Interviewer: A lone arginine stands out at this site, in a loop beside a largely helical surface. It belongs to a DUF1844 domain-containing protein from a Planctomycetota bacterium, and the binder is a nanobody.

The target sequence, possibly one domain of the protein, is: MTDEEKTAADAPLPGGNFRLFVQKLGYQALISMGLLDNPITNERSSNLSHAESIIDDLRMLRDKTAGNLEKDEKEHIEKVVSDLQHHFVTLQQKAGSES

The starting nanobody is: QVQLQESGGGLVQPGGSLRLSCAASGSIADIYIMGWYRQDPGKGRELVALIAKVFLTQYAGSVKGRFTISRDNAKNTVYLEMSSLKPEDTAVYYCNAKSLSRRRGVEDFWGQGTQVTVSS

Predicted complex (target, then binder):
Amino acid sequence: MTDEEKTAADAPLPGGNFRLFVQKLGYQALISMGLLDNPITNERSSNLSHAESIIDDLRMLRDKTAGNLEKDEKEHIEKVVSDLQHHFVTLQQKAGSES
Amino acid sequence: QVQLQESGGGLVQPGGSLRLSCAASGSIADIYIMGWYRQDPGKGRELVALIAKVFLTQYAGSVKGRFTISRDNAKNTVYLEMSSLKPEDTAVYYCNAKSLSRRRGVEDFWGQGTQVTVSS
């Protein structure tokens, strides 16, 4: 029997499930930082502790998958972590200066 | 601070295609997301597509598979490729840029809007 092909309904989107998962976490981190509206409510709210947890999860994922990623997957998660960390630090510094 | 210049709207038949462009200028170093929203008269703006520096994209469900957002970072320009257009895509399309800086915090900037009309 040939390897069972996944049906069209089960096929991963272009860029693979890893890239899509990283995008999902990045999107949630931006919302948690108040950098995007919730697309359902059109409101912004900020929970920097939750955003930090998501960024830590992405860093853990990057570290645990080292050596096992396609080049574009590796570049993508590294860029996502770097940019999210930069935004997080900017928000922390602004919050600190307001006190 | 950030100025957005939109182009590419117009009249098109159902099933047709258009490409919207939005060039950003001014204080662009702090922009972390650009995107497109659309609005019918008397209604709020709804998200169509957004794109971030980190190659994050998000689409409204009604446009997935038909619209593609892309960004040329060298030109600070985002594009919305619109295909398989339907009459319900008729709206004013607004470019949006979101910036974050320590001094000014989070800010949104909006273009003037460009009309897209899909009609036979």

How do the two meet?

Designer: Every structure and outcome here is computed by a model, not measured. Numbering is sequential along each chain. That arginine, the target's Arg44, forms a salt bridge with the binder's Asp108 in CDR3. CDR1 rests on the target's loop leucines, Leu35 and Leu36, while CDR2 and CDR3 reach the helices. Each design is compared with the best so far, the template.

Interviewer: What does Phe55Trp do in the binder's CDR2?

Designer: Computed binding goes up. Phe55 lies against the target's Lys79, with a backbone hydrogen bond to Gln23. Trp55 instead settles against Gly26, Leu30, Val80, Asp83 and Leu84, hydrogen-bonding to Asp83 and, through backbone, to His76. The larger indole probably suits this mostly greasy patch, and it offers a donor that phenylalanine lacks. Neighboring Leu56 trades the target's Gly26 for Tyr27. This becomes the template.

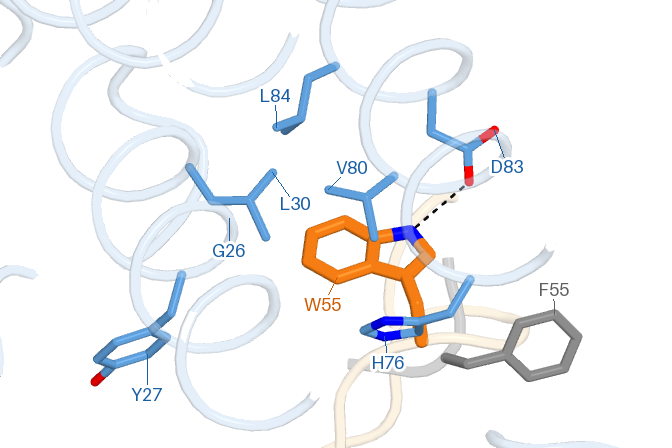
Phe55Trp near the target's Gly26, Leu30, Val80, Asp83 and Leu84, with the old side chain gray, the new one orange and target residues blue. Dashes in these pictures mark polar contacts in a single prediction; the discussion ignores those that don't recur across predictions.

Interviewer: How about Lys53Trp/Asp108Gln, in CDR2 and CDR3?

Designer: Predicted binding is far weaker. In the template, Lys53 only grazes the target's Asp83, and Asp108 pairs with Arg44. Glutamine cannot supply that charge, and tryptophan adds considerable bulk. Either could be responsible, and the model finds no reliable placement for the binder from which to judge.

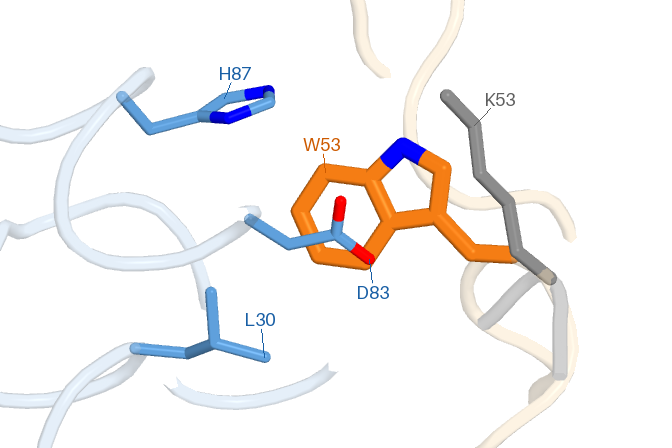
Lys53Trp with the target's Leu30, Asp83 and His87.

Interviewer: And Tyr32Trp/Ile33Leu, both in CDR1?

Designer: Predicted affinity decreases. Tyr32 sits against the target's Leu35 and His87 and hydrogen-bonds to the Leu35 backbone. Trp32 loses that bond but extends its reach to Leu30 and Leu36. Meanwhile Leu33 hardly meets Leu36, where Ile33 fits closely. Broader contact from the ring may not make up for a looser neighbor, though the effects cannot be separated.

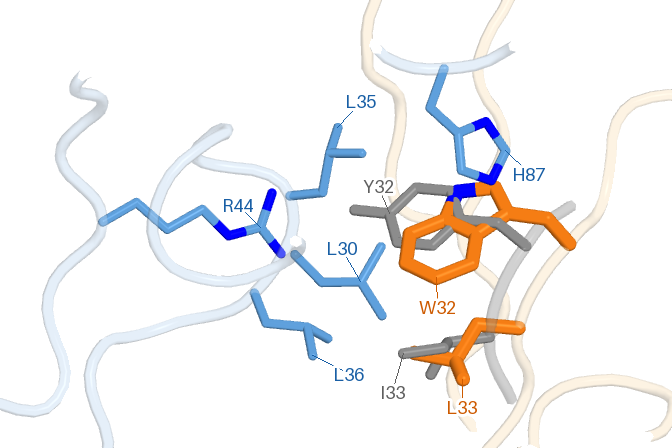
Tyr32Trp/Ile33Leu beside the target's Leu30, Leu35, Leu36 and His87.

Interviewer: What happens with Trp55Ser/Arg102Ser?

Designer: The modelled interaction gets weaker. Ser55 has only a backbone hydrogen bond to the target's Gln23 in place of the indole's broad contact. In CDR3, Arg102 leans on Gln93, whereas Ser102 just brushes Thr90, Gln93 and Lys94. The binder's Val54 and Leu56 pick up Val80 and Gly26, but both serines are probably too small to cover the surface left vacant.

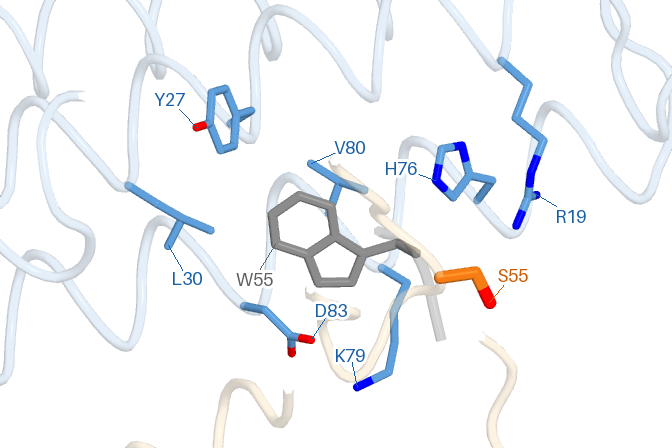
Trp55Ser with the target's Leu30, His76, Val80 and Asp83.

Interviewer: What about Leu100Phe/Asp108Ile, both in CDR3?

Designer: That is a large predicted loss. Leu100 nestles among the target's Leu35, His87, Thr90 and Leu91, and Phe100 lets go of His87. Ile108 gives up the salt bridge and finds no lasting partner. The binder's Lys98 no longer sits near the like-charged Arg44, but any relief seems outweighed by the lost charge pair, the altered packing or both.

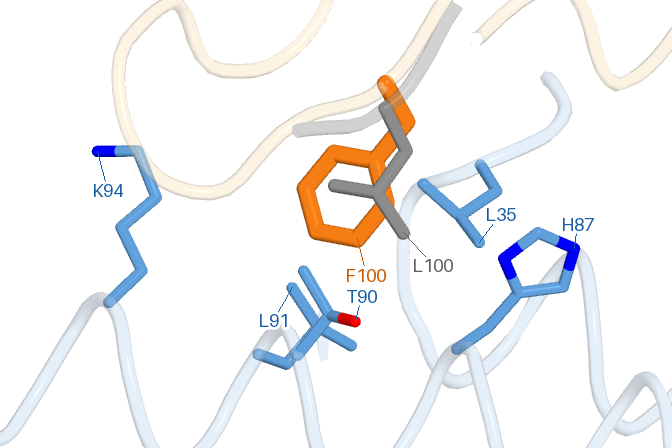
Leu100Phe among the target's Leu35, His87, Thr90 and Leu91.

Interviewer: And Leu100Phe/Gly105Lys, in the same loop?

Designer: Computed binding goes down. Here Phe100 keeps the leucine's partners and adds the target's Lys94. Gly105 skims Lys94, and Lys105 only skims Leu91 and Glu98. The binder's Val106 gains Arg44, but Tyr32 loses His87 and Arg102 loses Gln93, so the extra bulk may displace neighbors. The drop is milder than with Asp108Ile, which hints that the salt bridge matters without isolating it.

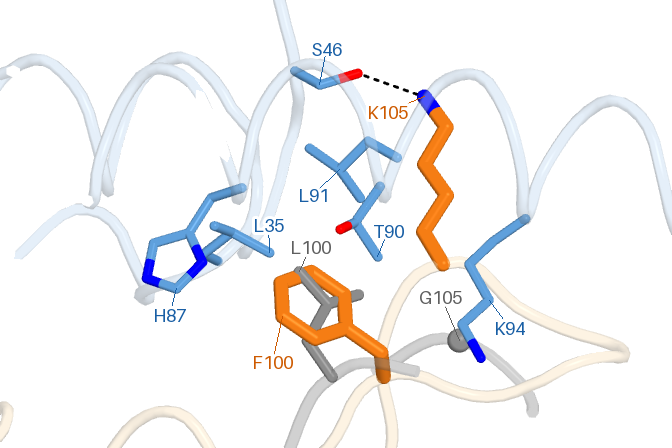
Leu100Phe/Gly105Lys near the target's Leu35, His87, Leu91 and Lys94.

Interviewer: What does Tyr32Phe do?

Designer: Predicted binding is about the same. Phe32 still rests on the target's Leu35 and His87, but without a hydroxyl it cannot bond to the Leu35 backbone. That suggests the ring contributes more than the hydrogen bond. The template keeps Tyr32.

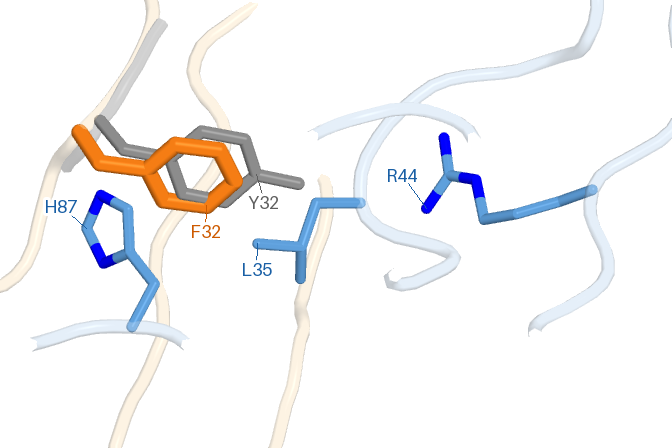
Tyr32Phe with the target's Leu35, Arg44 and His87.

Interviewer: How does Lys53Gly fare?

Designer: The modelled interaction gets weaker. Lysine's faint contact with the target's Asp83 disappears, and the binder shifts its position. So light a contact hardly explains the result. Glycine may loosen CDR2, or a positive charge near Asp83 may help from a distance.

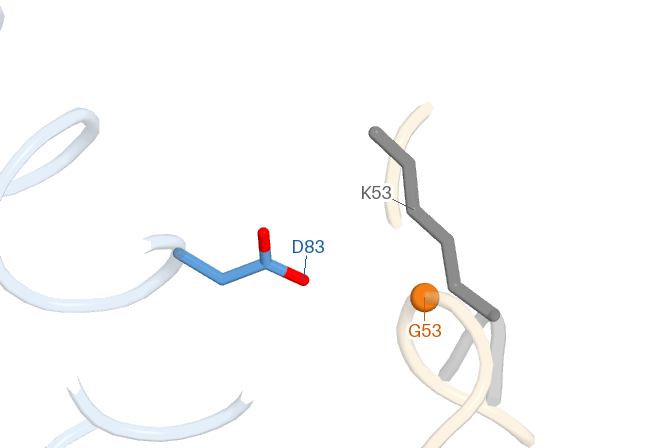
Lys53Gly beside the target's Asp83.

Interviewer: And Lys53Arg?

Designer: Predicted affinity is essentially unchanged. Where lysine grazes the target's Asp83, arginine comes near Lys79, a like charge, with no apparent net cost. A long, basic side chain seems acceptable here in either form. Lys53 stays.

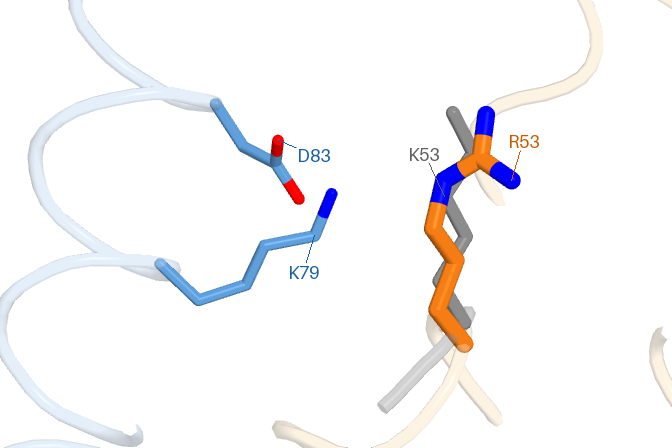
Lys53Arg with the target's Lys79 and Asp83.

Interviewer: What comes of Val54Ile/Gly105Ile, in CDR2 and CDR3?

Designer: Computed binding goes down sharply. In the template, Val54 and Gly105 make only glancing contact, with the target's Lys79 and Lys94 respectively. The new design has no dependable docking position, so contacts cannot explain the loss. A branched residue might strain a loop where glycine allows a turn, but that is conjecture.

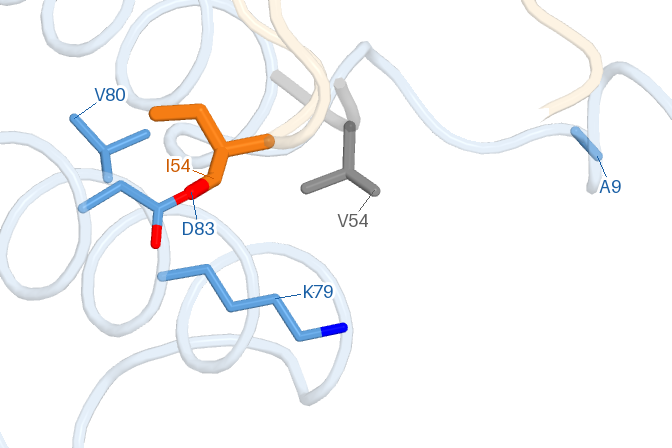
Val54Ile near the target's Lys79, Val80 and Asp83.

Interviewer: How about Val54Phe/Trp55Phe?

Designer: Predicted binding is weaker. Phe54 lies against the target's Lys79 and Asp83, more contact than valine makes. Phe55, however, scarcely reaches Gln23, and the indole's hydrophobic contacts and hydrogen bonds are gone. A ring next door apparently cannot replace them, in keeping with the earlier predicted gain from Phe55Trp alone.

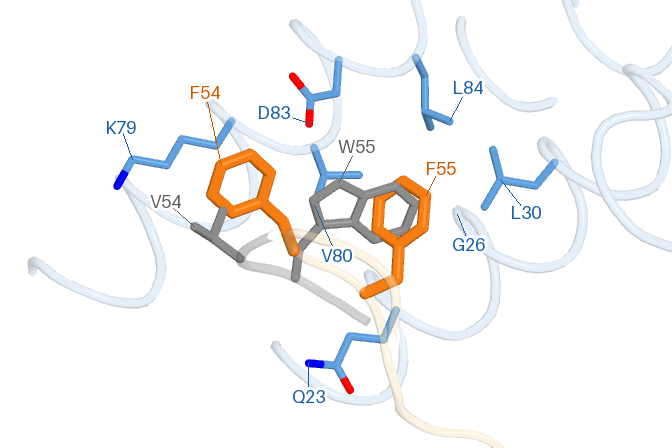
Val54Phe/Trp55Phe with the target's Gln23, Leu30, Lys79, Val80 and Asp83.

Interviewer: What does Leu56Ala do in CDR2?

Designer: Predicted affinity decreases steeply. Leu56 lies across the target's Gln23 and Tyr27. Ala56 keeps Gln23 and gains a backbone hydrogen bond with Tyr27, but no longer packs against it. This is a single change, so position 56 clearly matters to the prediction, probably because leucine's hydrophobic bulk covers the tyrosine.

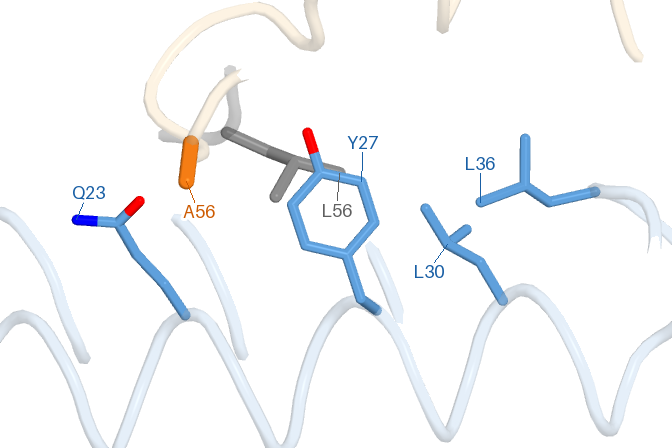
Leu56Ala beside the target's Gln23 and Tyr27.

Interviewer: And Leu50Ile, at the start of CDR2?

Designer: Computed binding holds about level. Both residues press against the target's Leu36. They have the same size and similar greasiness, and this contact seems indifferent to where the side chain branches. The template retains Leu50.

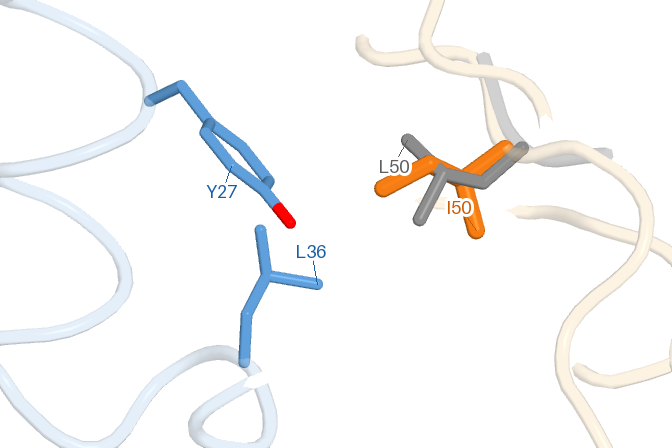
Leu50Ile with the target's Tyr27 and Leu36.

Interviewer: What happens with Leu56Gln/Leu100Ser?

Designer: The modelled interaction gets much weaker. Gln56 holds on to the target's Tyr27 but loses Gln23. Ser100 makes only faint contact with Leu35, Thr90 and Leu91, and leaves His87. Both changes put polar groups where leucines cover the target, a likely cause, although their shares are unknown.

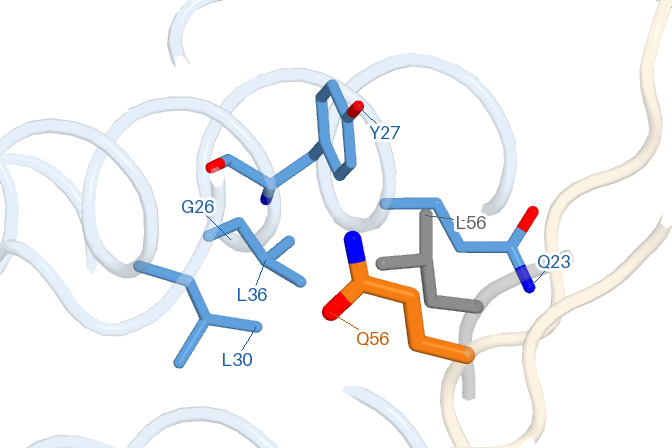
Leu56Gln near the target's Gln23, Gly26 and Tyr27.

Interviewer: How does Tyr32Asn/Ile51Val turn out?

Designer: It gives a predicted loss. Asn32 still meets the target's His87 but loses both the packing and the hydrogen bond at Leu35. Position 51 in CDR2 has no persistent target contact as either residue. Since phenylalanine is tolerated at 32, the missing ring is a plausible cause, though Val51 could affect the loop indirectly.

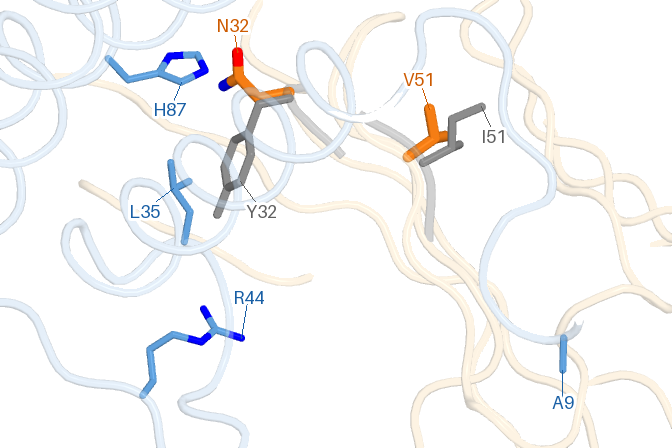
Tyr32Asn/Ile51Val with the target's Leu35, Arg44 and His87.

Interviewer: What about Tyr32Leu/Trp55Phe?

Designer: Predicted binding is much weaker. The model cannot place this binder with confidence, so there are no new contacts to trust. The changes remove the ring that lies on the target's Leu35 and His87, along with the indole that spans Leu30, Val80 and Asp83. Disturbing both patches together may leave too little to hold the binder in position.

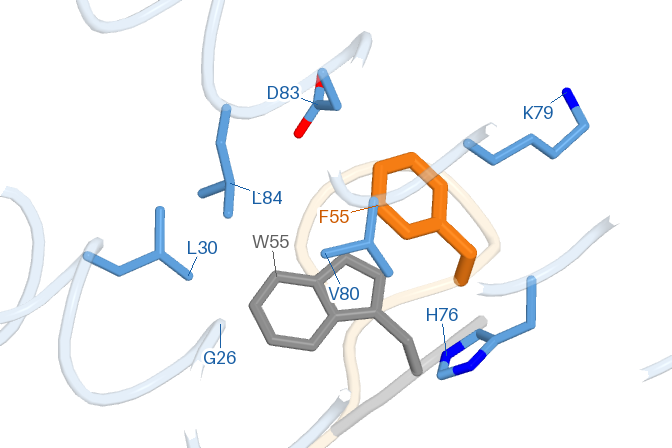
Trp55Phe among the target's Leu30, Val80, Asp83 and Leu84.

Interviewer: And Ala52His/Arg102Val, in CDR2 and CDR3?

Designer: Predicted affinity increases. Ala52 has no regular partner, whereas His52 sits against the target's Asp83 and hydrogen-bonds to both Asp83 and His87. Histidine can donate and accept, which suits that pair. Val102 keeps arginine's contact with Gln93 and adds Thr90, while removing a positive charge near the target's Lys94. Either change may help, and neither appears alone. Both join the template.

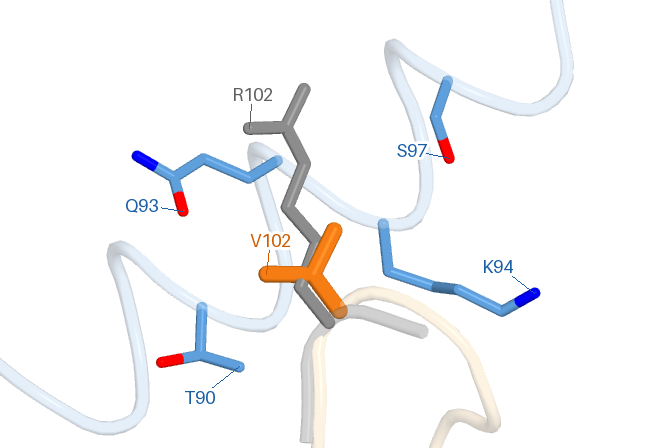
Arg102Val with the target's Thr90, Gln93, Lys94 and Ser97.

Interviewer: Which design is best overall?

Designer: That one, carrying Ala52His/Phe55Trp/Arg102Val. Its predicted binding is far stronger than the starting nanobody's, and its interface is modelled with confidence. Trp55 keeps its hydrophobic contacts and its bond to Asp83, though not the one to His76, and the binder's Val106 now rests on Leu35.

Its sequence is: QVQLQESGGGLVQPGGSLRLSCAASGSIADIYIMGWYRQDPGKGRELVALIHKVWLTQYAGSVKGRFTISRDNAKNTVYLEMSSLKPEDTAVYYCNAKSLSVRRGVEDFWGQGTQVTVSS

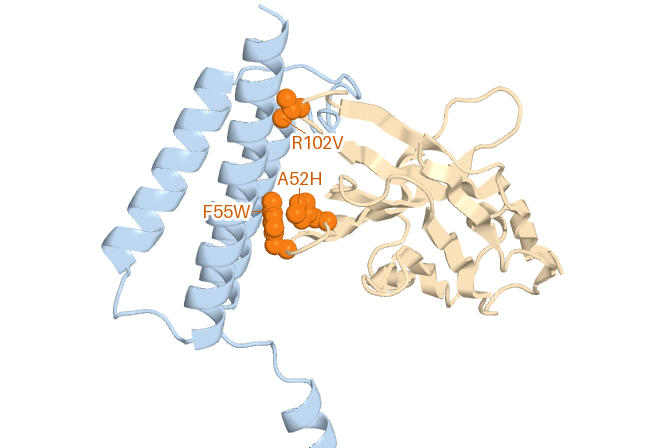
The whole final complex, with the target pale blue, the binder pale orange and the side chains that differ from the start as orange spheres.

Interviewer: So what does this target want from a binder?

Designer: The predictions favor hydrophobic coverage with a few well-placed polar partners. The clearest preferences are tryptophan at binder position 55, over the target's Leu30, Val80 and Leu84 and bonded to Asp83, and leucine at 56, against Gln23 and Tyr27. At 32, tyrosine or phenylalanine suits Leu35 and His87. Leucine or isoleucine at 50 covers Leu36, and lysine or arginine serves at 53.

Evidence from paired changes is less certain, but it favors keeping Ile33 on Leu36, Leu100 between Leu35 and the helix bearing His87, and Asp108 opposite Arg44. It also favors His52, bridging Asp83 and His87, together with Val102 on Thr90 and Gln93.

The predictions argue against alanine at 56 and glycine at 53. More tentatively, they discourage small or polar replacements at 32, 55 and 100, a ring at 100, bulk in place of Gly105, and removing the negative charge that faces Arg44.